# Reading a nanobody interface on HK97 gp10

A tryptophan sits in a helix of our target, the bacteriophage HK97 tail component gp10, with a phenylalanine and a pair of valines for company. This greasy patch is part of the site that a 120-residue nanobody is modelled to cover. Every structure and binding effect described here is computed, and none is measured.

Target sequence: MTDCAKVFETALAAGNAALEAAKPTPMTVVGGGERYFVSEGACGFAWVAFKGNTKFGRWAKKVGVARAAYPTGMQYWVSQGGQSVDRKEAFARAFAAVLNSNGIEAYANYRMD

Starting nanobody: QVQLQESGGGLVQAGGSLRLSCAASGSISSINEMGWYRQAPGKQRELVAAIYSGGITNYANSVKGRFTISRDNAANTVYLQMNSLKPEDTAVYYCNVLDFSSRGSFDAYWGQGTQVTVSS

Predicted complex (target, then binder):
């Protein structure tokens, strides 16, 4: 296992642990005259951004774990956590923390749907 | 456009095994990620396992060590070997394919779903 692959696997493990520990803020949605309880909170997306012109960035692109970002950089999109933005954000933050602790500048991002 | 055909679901006793298959066909340019998601009644669809074009795998903690994802790139087919099945694995399992463009966008394709039921 390459150093980049080992870092990625460690980041996934940390992300999954944070995702499982997360406690999304529940919400109630009103539609069609009905009230719906959404225990997992708001829907959304999360991703981790990092530079593409680094050892890790080039590796991530080559093996297909991340996509190119416009205008520059690479993004790991969080597929975990169902549709819950709170769980996805927790994943992204822990994932990015592992990258940063390994000298890979990385930023966690999220967006409500 | 990509079409996905899933197979291999069914009813199995706890501790048993199933193997899911998903073949991708159609206008396929570059499949970067193939994966399996599942949705139990009343729950959100969740990632079970993903395999990337370079062979890197990603597993949900709940299935790590029990499930194995693999792909046959020549056949554009992804497999999920599910061992040591538990009642909590009961769900509709969906195949997913991400086809990444060089511009940083992607198209997501989903199968119809296959039911996996694990009885105690």
């Amino acid at each position: 296992m390459t150093d980049c692959a080992k870092v990625f696997e460690t980041a996934l493990a940390a992300g999954n642990a944070a995702l499982e520990a997360a406690k999304p803020t529940p919400m109630t949605v009103v539609g069609g005259g009905e009230r719906y309880f959404v225990s997992e909170g708001a829907c959304g997306f999360a991703w981790v951004a990092f530079k593409g012109n680094t050892k890790f960035g080039r590796w991530a692109k080559k093996v297909g774990v991340a996509r190119a970002a416009y205008p520059t950089g690479m993004q790991y999109w969080v597929s975990q956590g169902g549709q819950s933005v709170d769980r996805k954000e927790a994943f992204a933050r822990a994932f990015a923390a592992v990258l940063n602790s390994n000298g890979i500048e990385a930023y966690a991002n999220y967006r409500m749907d | 456009q990509v079409q996905l055909q899933e197979s291999g679901g069914g009813l199995v006793q706890a501790g048993g095994s199933l193997r899911l298959s998903c073949a991708a066909s159609g206008s396929i340019s570059s499949i970067n990620e193939m994966g399996w998601y599942r949705q139990a009644p009343g729950k959100q669809r969740e990632l079970v396992a993903a395999i990337y074009s370079g062979g890197i795998t990603n597993y949900a903690n709940s299935v790590k060590g029990r499930f194995t994802i693999s792909r046959d790139n020549a056949a554009n087919t992804v497999y999920l070997q599910m061992n040591s099945l538990k009642p909590e694995d009961t769900a509709v399992y969906y195949c997913n394919v991400l086809d990444f463009s060089s511009r940083g966008s992607f198209d997501a394709y989903w199968g119809q779903g296959t039911q996996v039921t694990v009885s105690s």

Numbering runs sequentially along each chain and follows no antibody scheme. The tryptophan is the target's W59, and the nanobody's I56, in CDR2, initially lies against it and against target F8, V63 and V65. CDR3 meets the target loop around R67, while framework residues reach the loop containing target S79 and Q80.

In each round, a script edits the reference, meaning the best design so far. All edits are to the nanobody.

## Round 1: T57G+Y59M

These CDR2 edits give a large predicted loss. In the reference, T57 grazes target L12 and the backbone of Y59 hydrogen-bonds to target N16. The variant has no reliable pose. Glycine may loosen the chain here, but the contacts do not settle the cause.

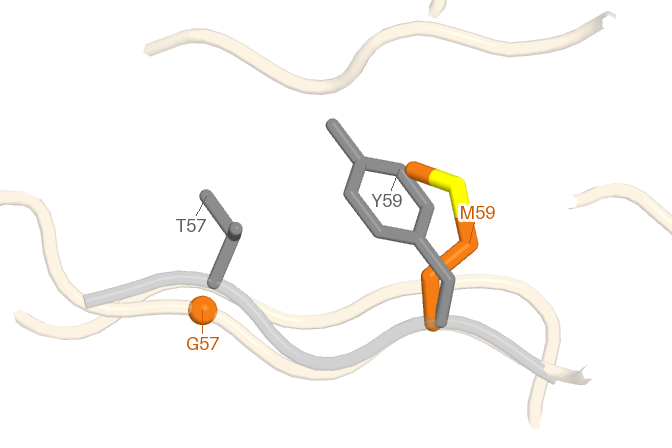
T57G+Y59M laid onto the earlier pose, with old side chains gray and new ones orange; target residues, blue in these close-ups, are too distant to appear. These views use one predicted model apiece and draw its polar contacts as dashes; the text goes by what most predictions agree on, which may be fewer bonds.

## Round 2: N58L+Y59D

The predicted loss from this pair is also large. N58, in CDR2, touches target L12 and hydrogen-bonds to target Y76 and Q80. Leucine cannot make those bonds, and aspartate replaces a ring with a charge next door. With no dependable pose to inspect, either edit could be responsible.

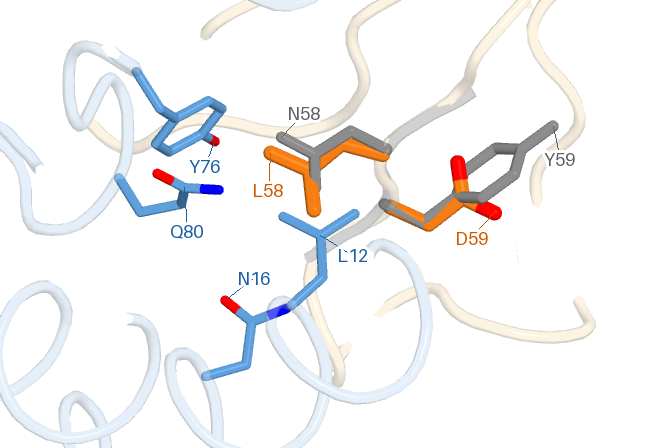
N58L+Y59D laid onto the earlier pose, beside target L12, N16, Y76 and Q80.

## Round 3: E33P+G54S

Editing CDR1 and CDR2 this way brings a large predicted loss. E33 only brushes target S79, whereas G54 makes a backbone-to-backbone hydrogen bond with target V63. The variant cannot be placed with confidence. Proline restricts the backbone and serine disfavors some angles open to glycine, so either could distort its loop.

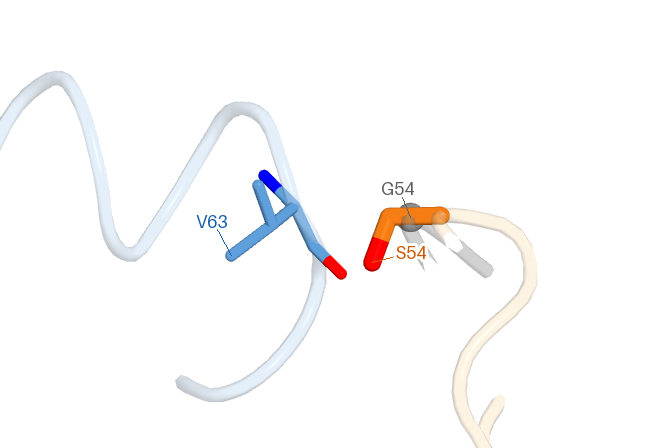
G54S laid onto the earlier pose, next to target V63.

## Round 4: N58Y+A108E

Together, these edits produce a large predicted gain. Y58 gives up the asparagine's hydrogen bonds to target Y76 and Q80, but lies against target L12, N16 and Q80 and hydrogen-bonds to N16. Nanobody Y52 now bonds to target Y76 and nanobody N61 to target N16, while nanobody Q44 loses its bond to the target S84 backbone.

Tyrosine offers a broad ring and a polar tip, which plausibly suits a helix face mixing leucine with polar residues. Position 108, in CDR3, has no steady contact before or after, though its contribution cannot be separated out. This variant becomes the reference.

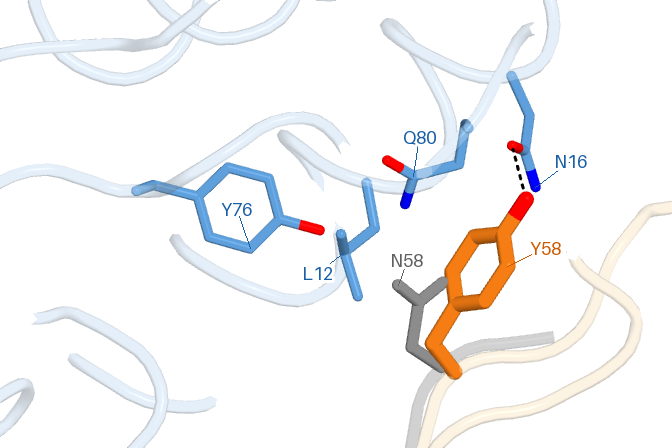
N58Y among target L12, N16, Y76 and Q80.

## Round 5: I56Y+F100Y

Introducing these tyrosines yields a predicted gain. Y56 keeps the isoleucine's contacts with target F8, W59, V63 and V65, extends to A5 and hydrogen-bonds to E9. Its ring can cover the greasy patch while its hydroxyl meets the acid at the edge. In CDR3, Y100 rests on target A66 and R67, just as phenylalanine does.

The pose also shifts. In the nanobody framework, Y37 meets target S79 and Q80, Q44 trades target E40 and Q83 for L19, and L47 leaves target S79. The new contacts suggest Y56 as the main contributor, without proving it. Both edits are carried forward.

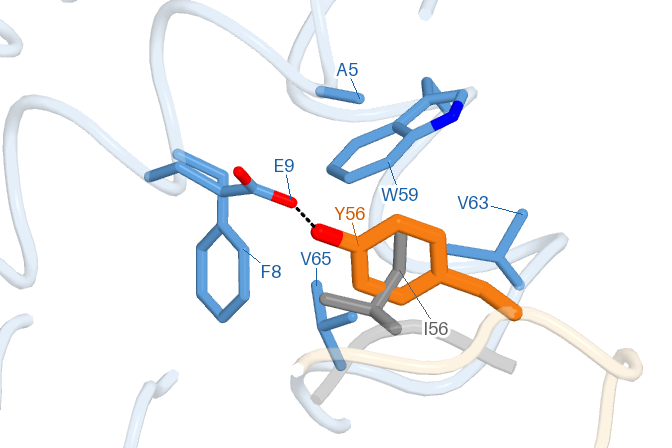
I56Y with target A5, F8, E9, W59, V63 and V65.

## Round 6: E33N+S53T

A predicted gain follows from this pair. E33 has no steady partner in the reference, but N33 hydrogen-bonds to the backbone of target G64. In CDR2, S53 merely skims target V63 and G64, whereas T53 forms a backbone-to-backbone bond with V63.

Asparagine can donate a hydrogen bond, which a charged glutamate side chain cannot, and branched threonine may steady the local backbone. Both edits engage the stretch where a target helix opens into a loop, and both enter the reference.

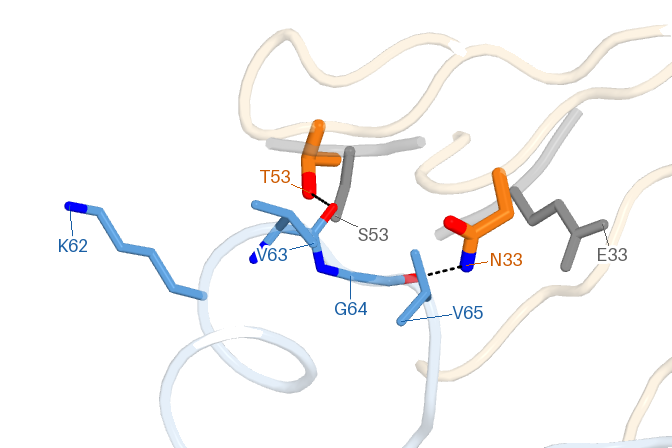
S53T+E33N beside target K62, V63, G64 and V65.

## Round 7: Y56V+S102E

Here the result is a large predicted loss. Of the tyrosine's target partners, V56 retains only V63, so it is probably too short for the patch. In CDR3, S102 lightly touches target R67, but E102 finds no steady contact despite its opposite charge. The framework suffers too: nanobody Q44 leaves target E20 and bonds to R87, and nanobody R45 loses its backbone bond to target G81.

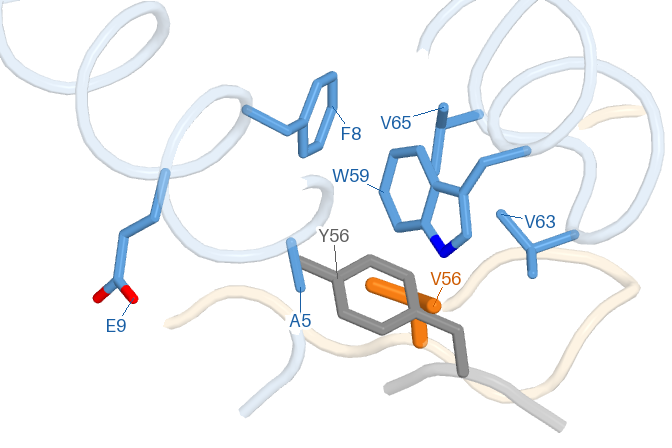
Y56V facing target A5, F8, E9, W59, V63 and V65.

## Round 8: N96Q+Y100L

These CDR3 edits leave predicted binding about unchanged. The longer Q96 turns a glancing contact with target S79 into a hydrogen bond. L100 stays against target R67 and exchanges A66 for G64. Position 100 appears able to manage without a ring, although opposing effects could be cancelling. Neither edit is kept.

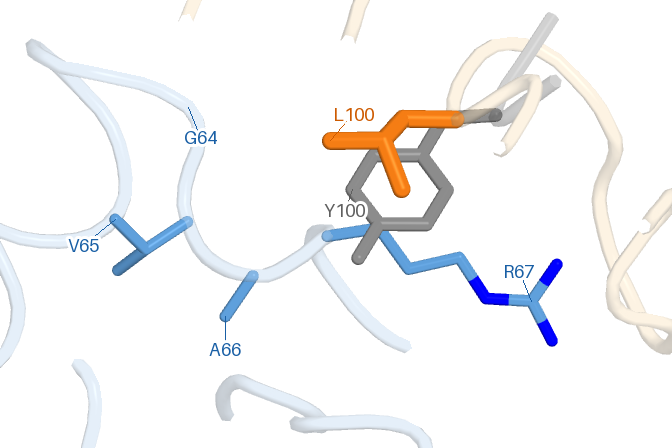
Y100L along target G64, V65, A66 and R67.

## Round 9: G54F+Y56Q

This CDR2 pair leads to a large predicted loss, and the nanobody adopts a different pose. F54 no longer bonds to target V63 and instead meets target A49, F50, K51, T72 and Y107. Q56 leaves the W59 patch to touch target A69 and bond to the T72 backbone. These contacts belong to another arrangement and evidently do not make up for the old ones.

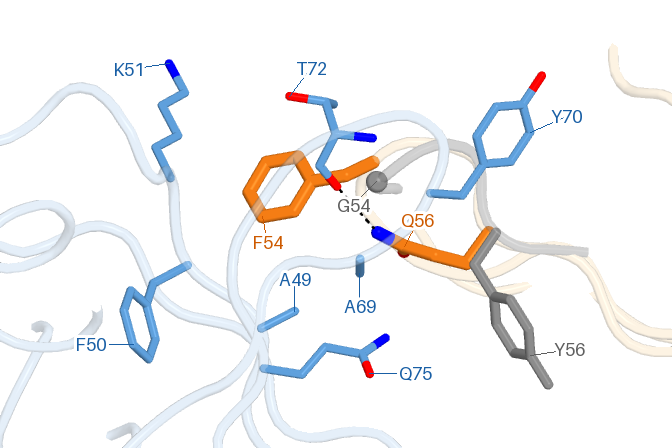
Y56Q+G54F, with the old nanobody laid onto the new pose, near target A49, F50, K51, A69, Y70, T72 and Q75.

## Round 10: Y56Q+F106L

Removing these rings comes with a large predicted loss. In the reference, F106 of CDR3 lies against target R67, Q75 and W77, a surface suited to an aromatic face. No trustworthy pose emerges for the variant. Glutamine could in principle bond to target E9, but it is probably a poor cover for the hydrophobic residues that Y56 touches.

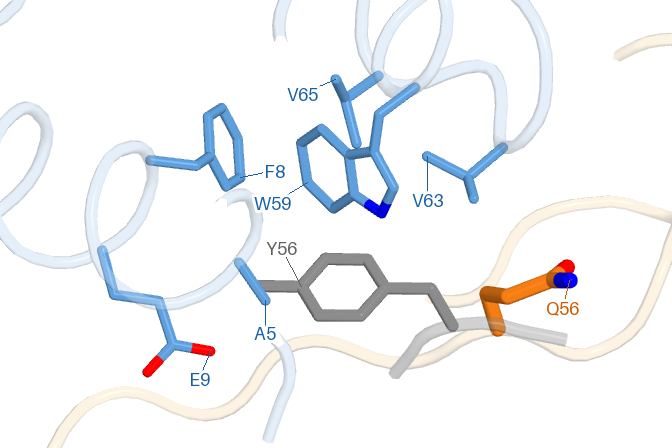
Y56Q laid onto the earlier pose, with target A5, F8, E9, W59, V63 and V65.

## Round 11: Y56I+Y100L

A large predicted loss results, with no convincing pose. Isoleucine lacks the hydroxyl that bonds to target E9, and leucine replaces the ring resting on target A66 and R67. Yet I56 holds a pose in the starting design, and L100 is tolerated in round 8. The contacts do not explain so severe an effect, which may depend on the combination.

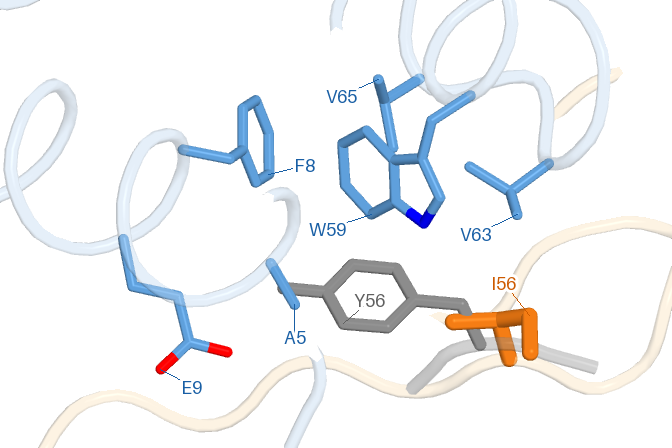
Y56I laid onto the earlier pose, against target A5, F8, E9, W59, V63 and V65.

## Round 12: Y56L+S105E

This variant shows a large predicted loss. L56 reaches target W59 and V63 but misses A5, F8, E9 and V65, suggesting that hydrophobicity alone is insufficient. In CDR3, position 105 goes from grazing target R67 to bonding with it, though through the backbone and not the new acid. Nanobody R45 and L98 also part from target G81 and W77, respectively.

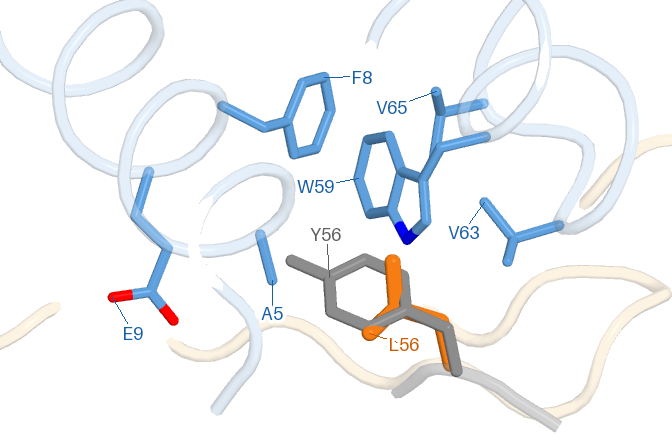
Y56L beside target A5, F8, E9, W59, V63 and V65.

## Round 13: Y56W+F106V

The larger ring at 56 and smaller side chain at 106 give a large predicted loss. W56 still covers target F8, W59, V63 and V65, but loses A5 and the hydrogen bond to E9. V106 keeps target R67 and W77 while dropping Q75, and nanobody R45 comes away from target G81. Tyrosine's shape and hydroxyl may matter more than bulk, although valine could share the blame.

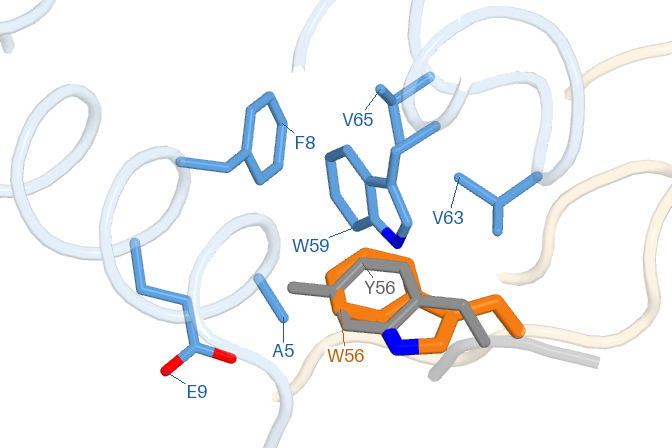
Y56W with target A5, F8, E9, W59, V63 and V65.

## Round 14: S102D+F106W

With these CDR3 edits, there is a predicted loss. D102 gives up serine's light touch on target R67 and forms no salt bridge. W106 meets target R67 and W77 but not Q75, so the extra size buys no new partner. As in round 7, nanobody Q44 swaps its bond to target E20 for one to R87, and nanobody R45 loses target G81.

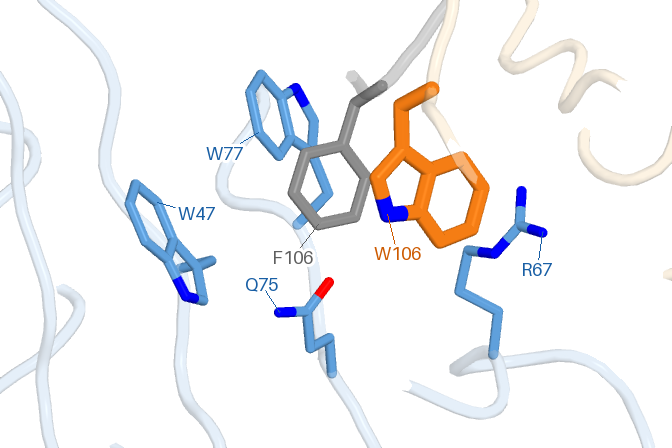
F106W near target W47, R67, Q75 and W77.

## Round 15: Y56T+L98K

Predicted binding takes a large loss with this pair, and the pose becomes uncertain. Threonine is probably too short to span the W59 patch and reach target E9. In CDR3, lysine puts a charge where L98 lies against target W77. Either edit could weaken a hydrophobic contact.

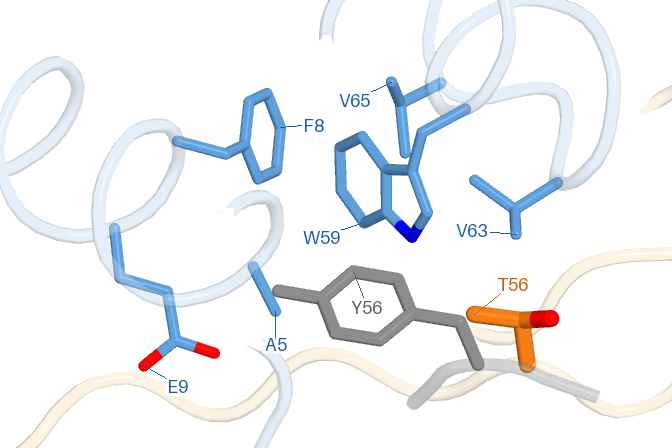
Y56T laid onto the earlier pose, facing target A5, F8, E9, W59, V63 and V65.

## Round 16: G104S+F106D

The outcome of these CDR3 edits is a predicted loss. S104 makes a backbone hydrogen bond to target R67, which the glycine only skims. D106, however, keeps none of the phenylalanine's contacts with target R67, Q75 and W77. The arginine seems better served by a ring than by a nearby acid.

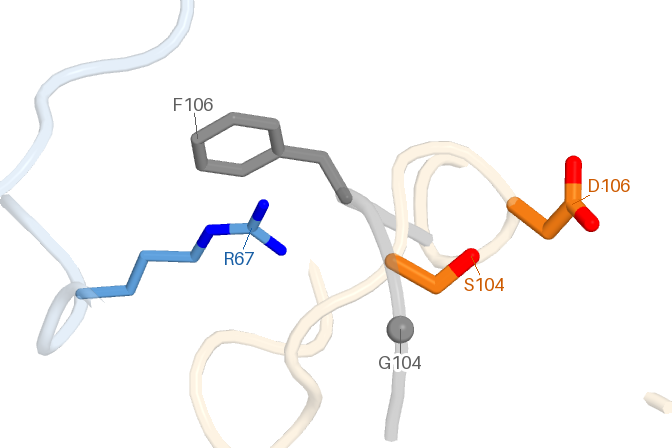
F106D+G104S, with the old nanobody laid onto the new pose, beside target R67.

## Round 17: G54D+Y100F

These edits cause a large predicted loss and leave no reliable pose. F100 contacts target A66 and R67 in earlier designs, so suspicion falls on D54. Like serine and phenylalanine there, aspartate may disturb the backbone that bonds to target V63, although no variant tests position 54 alone.

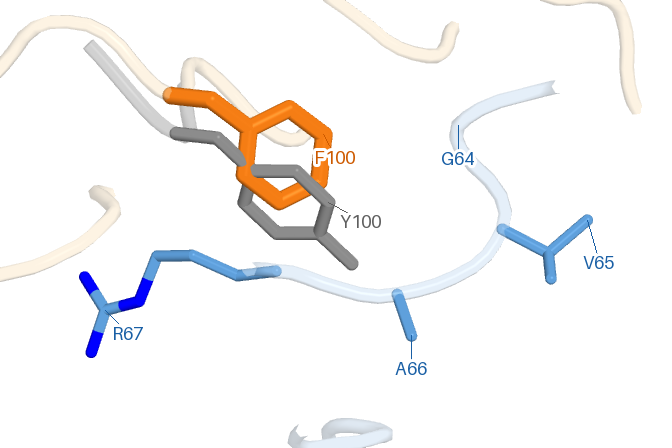
Y100F laid onto the earlier pose, along target G64, V65, A66 and R67.

## Round 18: Y58D+Y100L

For this pair the predicted loss is large, and the nanobody cannot be confidently placed. In the current reference, Y58 lies against target E9 and L12. Aspartate would remove that ring and set a negative charge near E9. Since L100 is tolerated in round 8, D58 is the likelier cause.

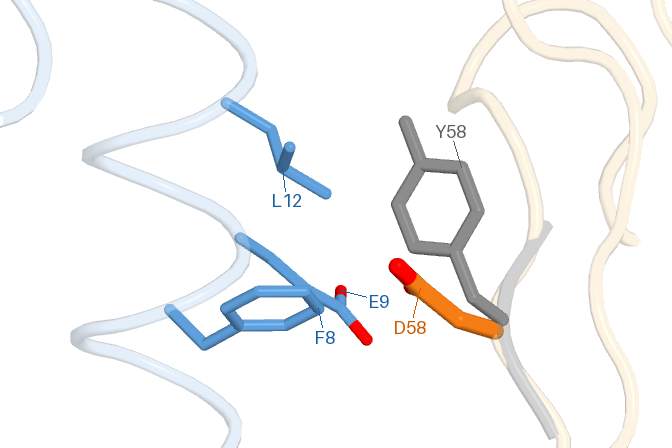
Y58D laid onto the earlier pose, near target F8, E9 and L12.

## The best design

The best design comes from round 6 and carries E33N+S53T+I56Y+N58Y+F100Y+A108E. It shows a large predicted gain over the start, with a confidently modelled interface.

Final nanobody: QVQLQESGGGLVQAGGSLRLSCAASGSISSINNMGWYRQAPGKQRELVAAIYTGGYTYYANSVKGRFTISRDNAANTVYLQMNSLKPEDTAVYYCNVLDYSSRGSFDEYWGQGTQVTVSS

In this model, nanobody E108 does hydrogen-bond to target S79, and framework K64 forms a salt bridge with target E9.

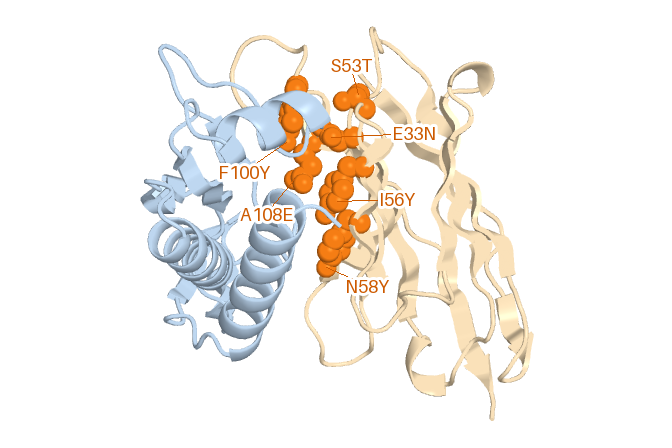
The whole final complex, with the target pale blue, the nanobody pale orange and side chains that differ from the start as orange spheres.

## What this target wants

The predictions favor tyrosine at nanobody position 56, its ring on the target patch of F8, W59, V63 and V65 and its hydroxyl at E9. They favor another tyrosine at 58, along the helix bearing target L12. Nearby, nanobody N33, T53 and G54 supply hydrogen bonds to the backbone of target V63 and G64, suggesting a need for compact residues.

In CDR3, the preferred side chains are phenylalanine at 106, against target R67, Q75 and W77, and leucine at 98, against W77. Position 100 seems more permissive, with tyrosine retained. Framework residues Y37, Q44, R45 and W110 complete the interface at the target's S79 to G81 loop and around its E20.

The predictions argue against replacing Y56, G54 or F106, against an acid at 58, and against adding acids to CDR3 merely because target R67 is close. Every edit comes in a pair, so these preferences are inferences, firmest where the same pattern recurs with different partners.